The target was human neural cell adhesion molecule 1, 140 kDa isoform.

Target sequence: GSSGSSGPSSPSIDQVEPYSSTAQVQFDEPEATGGVPILKYKAEWRAVGEEVWHSKWYDAKEASMEGIVTIVGLKPETTYAVRLAALNGKGLGEISAASEFKTQPVREPSAPKLEGSGPSSG

Starting minibinder sequence: EEEEEEEENEELINRLMQLLIGVVEEEVAEYKEELGLSEDSVNKIKSQIYEKAFEIVEEAAEAGNLDEDDLIEKVKEIIEEVIEEFLEQ

In silico complex, binder last:
Amino acid sequence: GSSGSSGPSSPSIDQVEPYSSTAQVQFDEPEATGGVPILKYKAEWRAVGEEVWHSKWYDAKEASMEGIVTIVGLKPETTYAVRLAALNGKGLGEISAASEFKTQPVREPSAPKLEGSGPSSG
Amino acid sequence: EEEEEEEENEELINRLMQLLIGVVEEEVAEYKEELGLSEDSVNKIKSQIYEKAFEIVEEAAEAGNLDEDDLIEKVKEIIEEVIEEFLEQ
């Protein structure tokens, strides 16, 4: 008999690197795929306080090669929760645990702090 | 405002893909039982069906024509097509 799972196990989110309008979600592939290659990943995200999850499908070949999916269209200085699921020929798998991150402010492209004291070269 | 419209399309695409995945699972399970297909064959068939289904939804989104009933019918046609191709081999 089947184990009741119709798709792959959930991907594991390792780390999220947020930027001002995007975030790179680092993940590991599902441990249990049922012997069928992953076709797509589904990323779901929402701002904390919102009721609607946004989602996007990512091609698994590219995502698995880098181990990263990039979420776009985010608001700056906003806390989001993100989660992933994988799709293969056995169906859409379990959704991962949500990871929270906060996007960065929209500022000029510079480090958060400058080295303002100007070290002596010499 | 235009970015909000694109987000609504992506949410619609996601809901449609979720719905279509359910349709594929149900229809292919019926074919598996009817035709005596192995699990391995079913997984290969579904993989091809999902790839084509994503293409159709993406094309419909670009054309601005994301109609749930129309896409369901197209996916059912894809299911029959892929299964027929599988059986001819």

All structures and effects on binding were computed predictions, not measurements.

## Mutant 1

The predicted effect of Q to M at binder position 18, judged against the starting design, was an improvement. In helix 1, Q18 had hydrogen-bonded to target K42, whereas M18 lay against target K42, W57 and L92. Binder Y50 lost contact with target N88. A flexible nonpolar chain probably suited this largely hydrophobic patch, and the mutant became the running best.

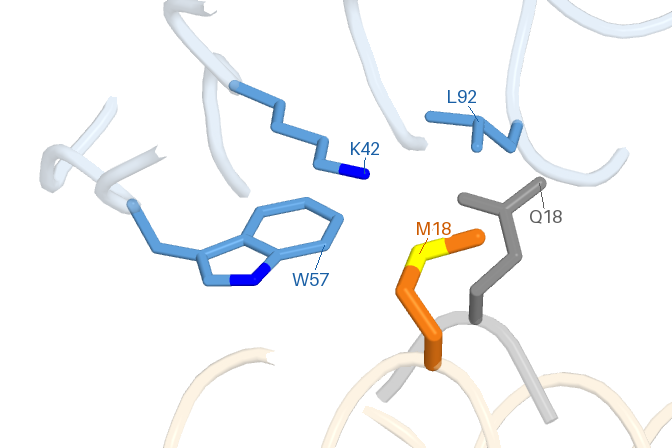
Q to M at position 18 (old side chain gray, new orange), with target K42, W57 and L92 in blue. Dashes in these pictures mark polar contacts in a single prediction; only those that persist from model to model count as bonds in the text.

## Mutant 2

Predicted affinity following K to N at position 46, in helix 2, turned out essentially unchanged. The shorter asparagine no longer reached target K90 but kept the packing and backbone hydrogen bond with target G89, which apparently sufficed. K46 was retained.

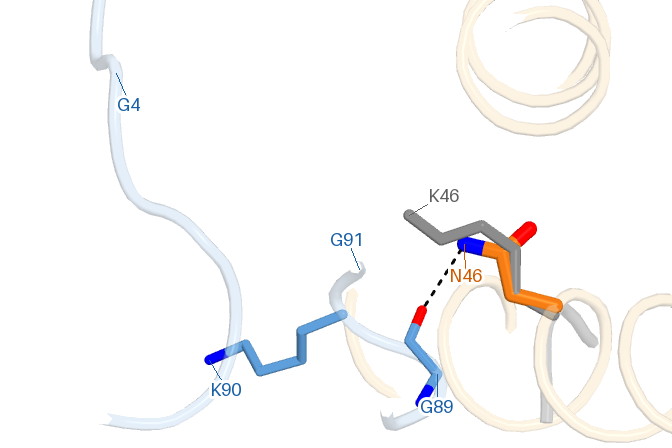
K to N at position 46, with target G89, K90 and G91.

## Mutant 3

In the model, E to M at position 25, in helix 1, appeared to compromise binding. E25 had only grazed target K90 and G91, and M25 found no lasting contact. The acid may have offered a loose electrostatic attraction to K90, and it was kept.

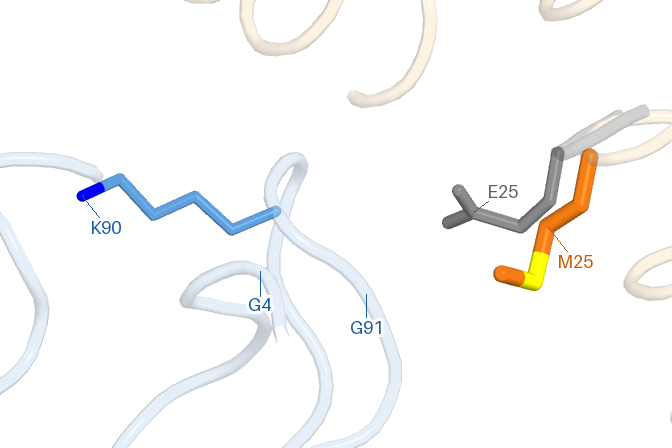
E to M at position 25, with target K90 and G91.

## Mutant 4

The computed effect of F to D at position 54, in helix 2, was a large reduction in binding. F54 had rested on target K40, W57 and L87, and the mutant could not be placed reliably. A short, charged side chain presumably could not replace the ring on this surface.

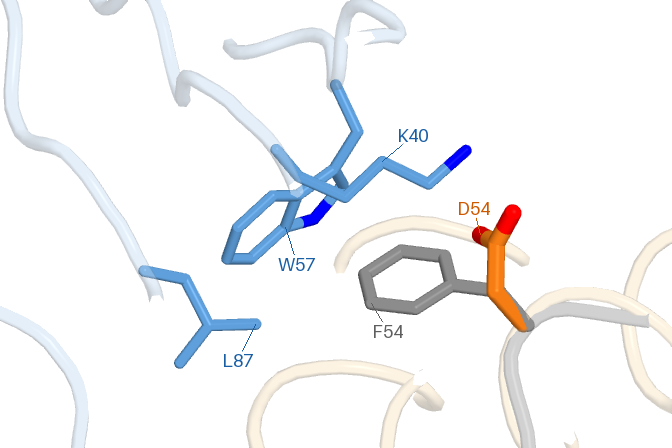
F to D at position 54, overlaid on the earlier pose, with target K40, W57 and L87.

## Mutant 5

Modelled affinity following N to Y at position 14, in helix 1, turned out far lower. N14 had sat against target S55, hydrogen-bonding to its side chain and backbone. The mutant had no dependable binding mode, perhaps because a bulky ring could not reproduce these close polar contacts.

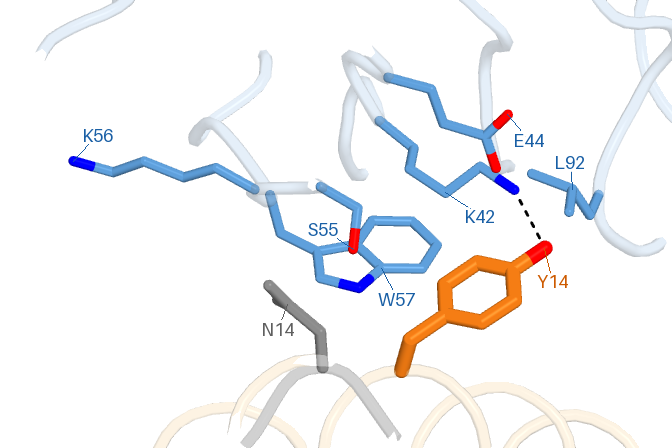
N to Y at position 14, with target K42, S55, K56 and W57.

## Mutant 6

In the predictions, I to W at position 21, in helix 1, appeared to compromise binding severely. I21 had nestled against target W57 and L87, while the mutant's placement was uncertain. Tryptophan is also hydrophobic, but was probably too large for the space.

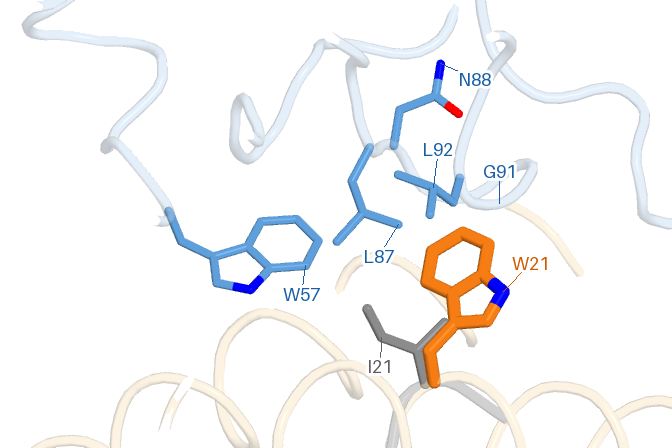
I to W at position 21, overlaid on the earlier pose, with target W57, L87 and L92.

## Mutant 7

The predicted effect of E to W at position 25 was a steep reduction in binding, with no reliable arrangement of the complex. Like methionine, tryptophan removed the charge near target K90, and its bulk may also have crowded that loop.

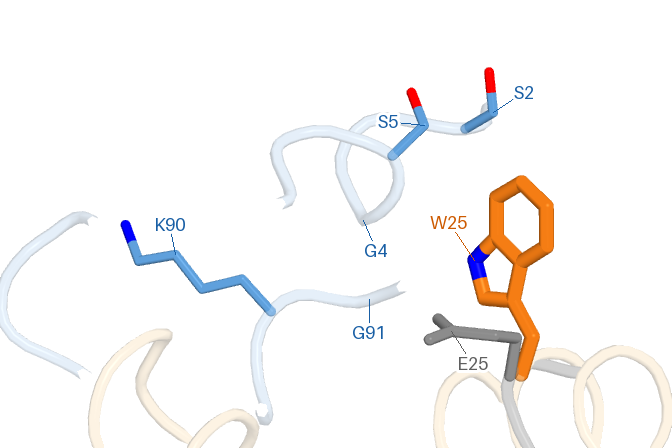
E to W at position 25, overlaid on the earlier pose, with target K90 and G91.

## Mutant 8

Computed affinity following M to E at position 17, in helix 1, turned out much lower. M17 had leaned on target W57, and the mutant could not be positioned with confidence. A carboxylate was probably costly to bury beside the indole ring.

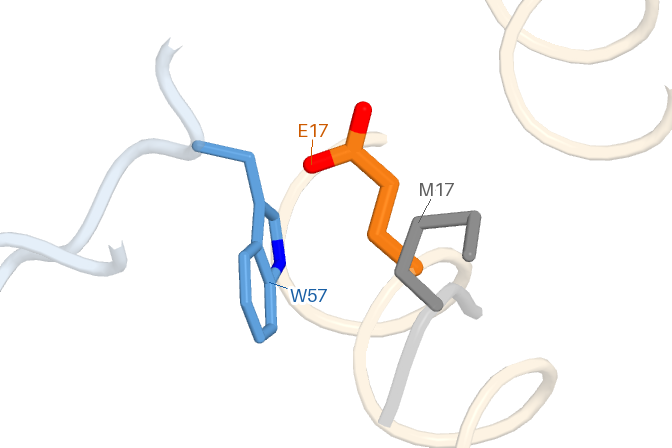
M to E at position 17, with target W57.

## Mutant 9

In the model, F to N at position 54 appeared to weaken binding greatly, leaving no credible pose. Since neutral asparagine fared like aspartate, the likely problem was the missing ring against target K40, W57 and L87, more than the charge.

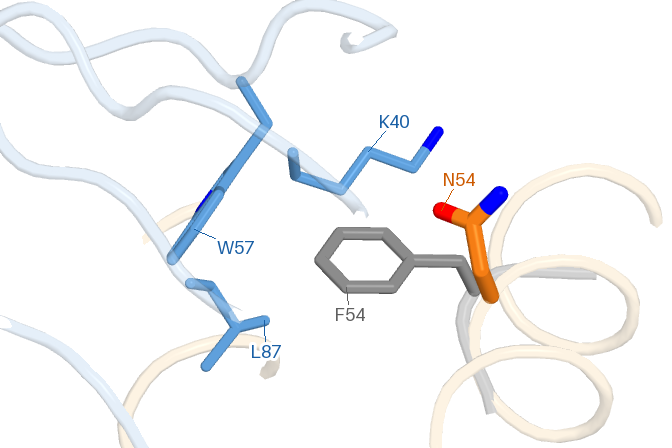
F to N at position 54, overlaid on the earlier pose, with target K40, W57 and L87.

## Mutant 10

The predicted effect of F to R at position 54, judged against the running best, was about neutral. However, the binder adopted a different pose, with R54 touching target G89 instead of K40, W57 and L87. Arginine therefore did not take over the ring's role, and the contacts did not explain the similar result. F54 was retained.

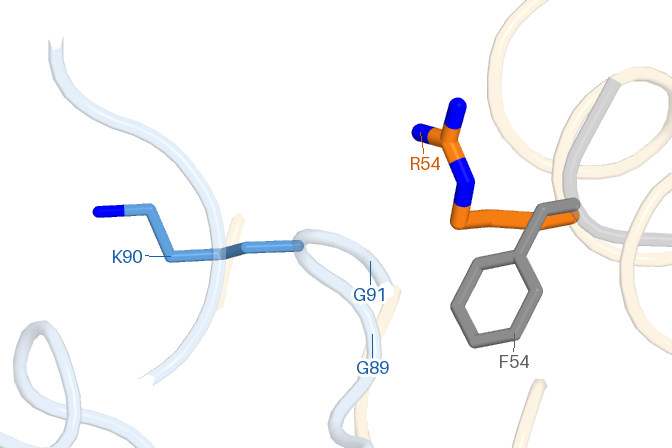
F to R at position 54, with the old binder overlaid on the new pose, beside target G89, K90 and G91.

## Mutant 11

Modelled affinity following N to L at position 14 turned out far lower, and the complex was poorly defined. Leucine is close to asparagine in size but cannot form its side-chain hydrogen bonds to target S55, suggesting that polarity mattered here.

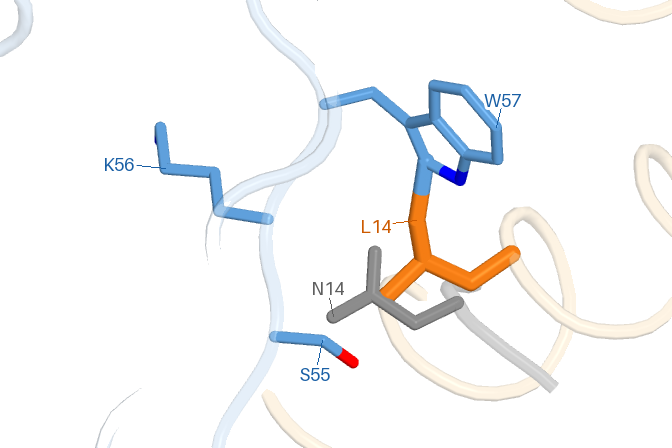
N to L at position 14, with target S55, K56 and W57.

## Mutant 12

In the predictions, N to D at position 43, in helix 2, appeared to boost binding. D43 preserved the packing against target V36 and K90 and added a salt bridge to K90. This charge pairing, with little change in shape, plausibly explained the gain, although binder M18 lost contact with target W57. The mutant became the running best.

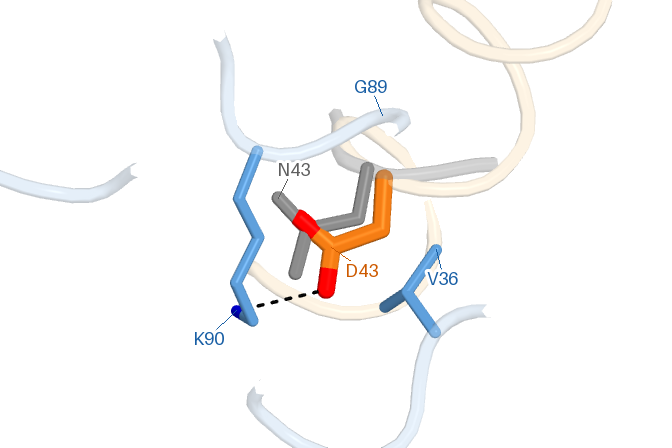
N to D at position 43, with target V36, G89 and K90.

## Mutant 13

The computed effect of G to P at position 22, in helix 1, was a large improvement in binding. Neither residue touched the target consistently, and binder I21 lost contact with target L87, so the contacts did not account for the gain. Proline restricts the backbone and often bends helices, so it may have reshaped this one favorably. The replacement was carried forward.

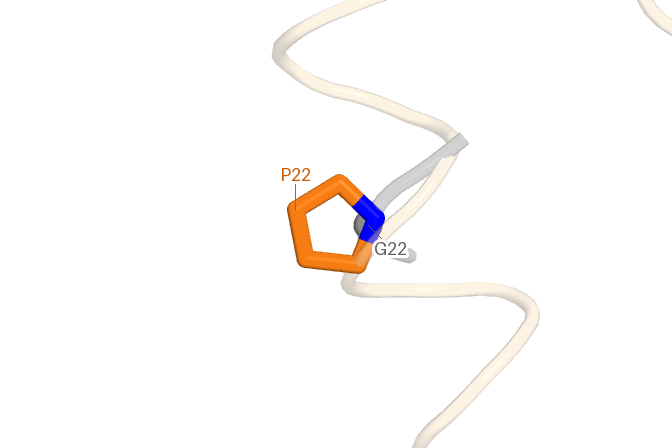
G to P at position 22, with no target residue close enough to draw.

## Mutant 14

Predicted affinity following I to K at position 72, in helix 3, turned out about the same. Neither side chain engaged the target, consistent with a position outside the interface. I72 was retained.

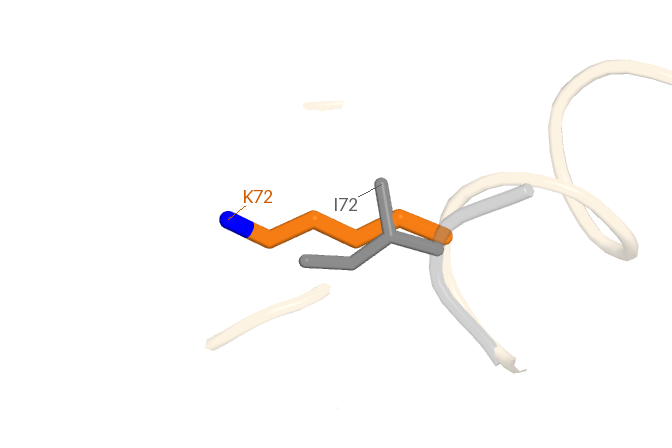
I to K at position 72, with no target residue close enough to draw.

## Mutant 15

In the model, E to P at position 2 together with E to L at position 51 appeared to strengthen binding. Position 2, in a loop, had no stable target contact before or after. In helix 2, L51 lay against target L39 as E51 had, and binder I21 gained contact with target L92. Leucine was plausibly a better partner for L39, but neither replacement was tested alone. Both entered the running best.

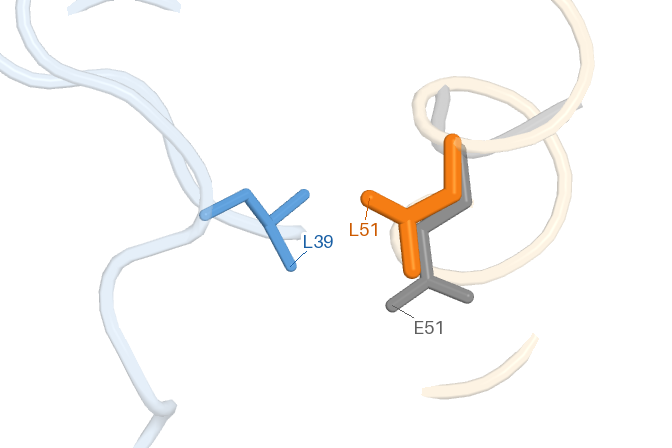
E to L at position 51, with target L39.

## Mutant 16

The predicted effect of N to K at position 14 combined with I to E at position 21 was a large reduction in binding, without a trustworthy pose. N14 had hydrogen-bonded to target S55 and W57, and I21 had packed against target W57 and L92. A long cation near target K42, an acid on the hydrophobic patch, or both could have been responsible.

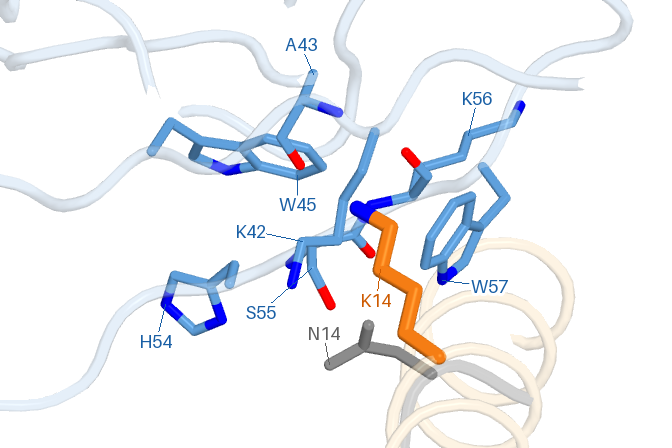
N to K at position 14, overlaid on the earlier pose, with target K42, S55, K56 and W57.

## Mutant 17

Computed affinity following Y to F at position 50, in helix 2, turned out essentially unchanged. F50 kept the contacts with target L39 and L87 and also met N88 and G89. Binder N14 gained a hydrogen bond to target K42, while binder I21 lost contact with target L92. The hydroxyl seemed dispensable, but Y50 stayed in the running best.

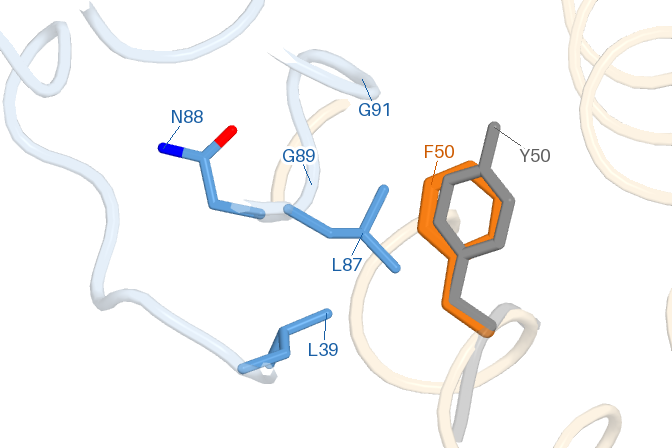
Y to F at position 50, with target L39, L87, N88 and G89.

## Mutant 18

In the predictions, N to D at position 14 together with K to N at position 46 appeared neutral for binding. D14 preserved the hydrogen bonds to target S55 and W57 and added a salt bridge to target K42. N46 still bonded to the backbone of target G89 but lost K90. Binder Y50 gained contact with target G89, and binder I21 lost target L92. Gains and losses may have cancelled, and neither replacement was adopted.

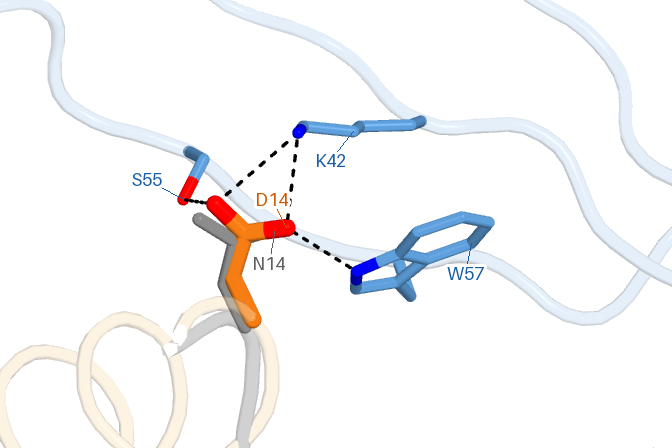
N to D at position 14, with target K42, S55 and W57.

## Final design

The best design overall was mutant 15, carrying E to P at position 2, Q to M at 18, G to P at 22, N to D at 43 and E to L at 51. It was predicted to bind far better than the starting design, with a confidently modelled interface.

Final sequence: EPEEEEEENEELINRLMMLLIPVVEEEVAEYKEELGLSEDSVDKIKSQIYLKAFEIVEEAAEAGNLDEDDLIEKVKEIIEEVIEEFLEQ

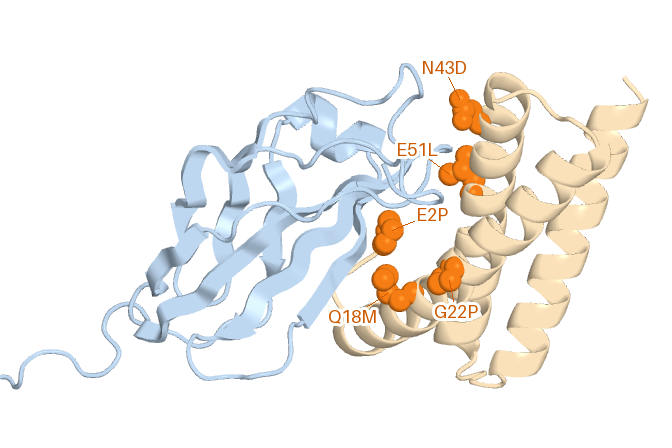
The final complex, with the target pale blue, the binder pale orange and the replaced side chains as orange spheres.

The predictions favored a hydrophobic center covering target L39, W57, L87 and L92. On the binder, this meant aromatic rings at 50 and 54 and medium-sized nonpolar side chains at 18, 21 and possibly 51. Methionine was preferred to glutamate at 17, although it was not among the final contacts.

Around that center, the predictions favored a small hydrogen-bonding residue at binder position 14 for target S55 and W57, aspartate at 43 for target K90, and lysine or asparagine at 46 for the backbone of target G89. Glutamate was preferred at 25, and proline helped at 22 for reasons that remained unclear. Binder E6, which formed a salt bridge with target K56, was never varied. The replacements to avoid were small polar residues at 54, tyrosine or leucine at 14, an acid at 17, tryptophan at 21 and hydrophobic residues at 25.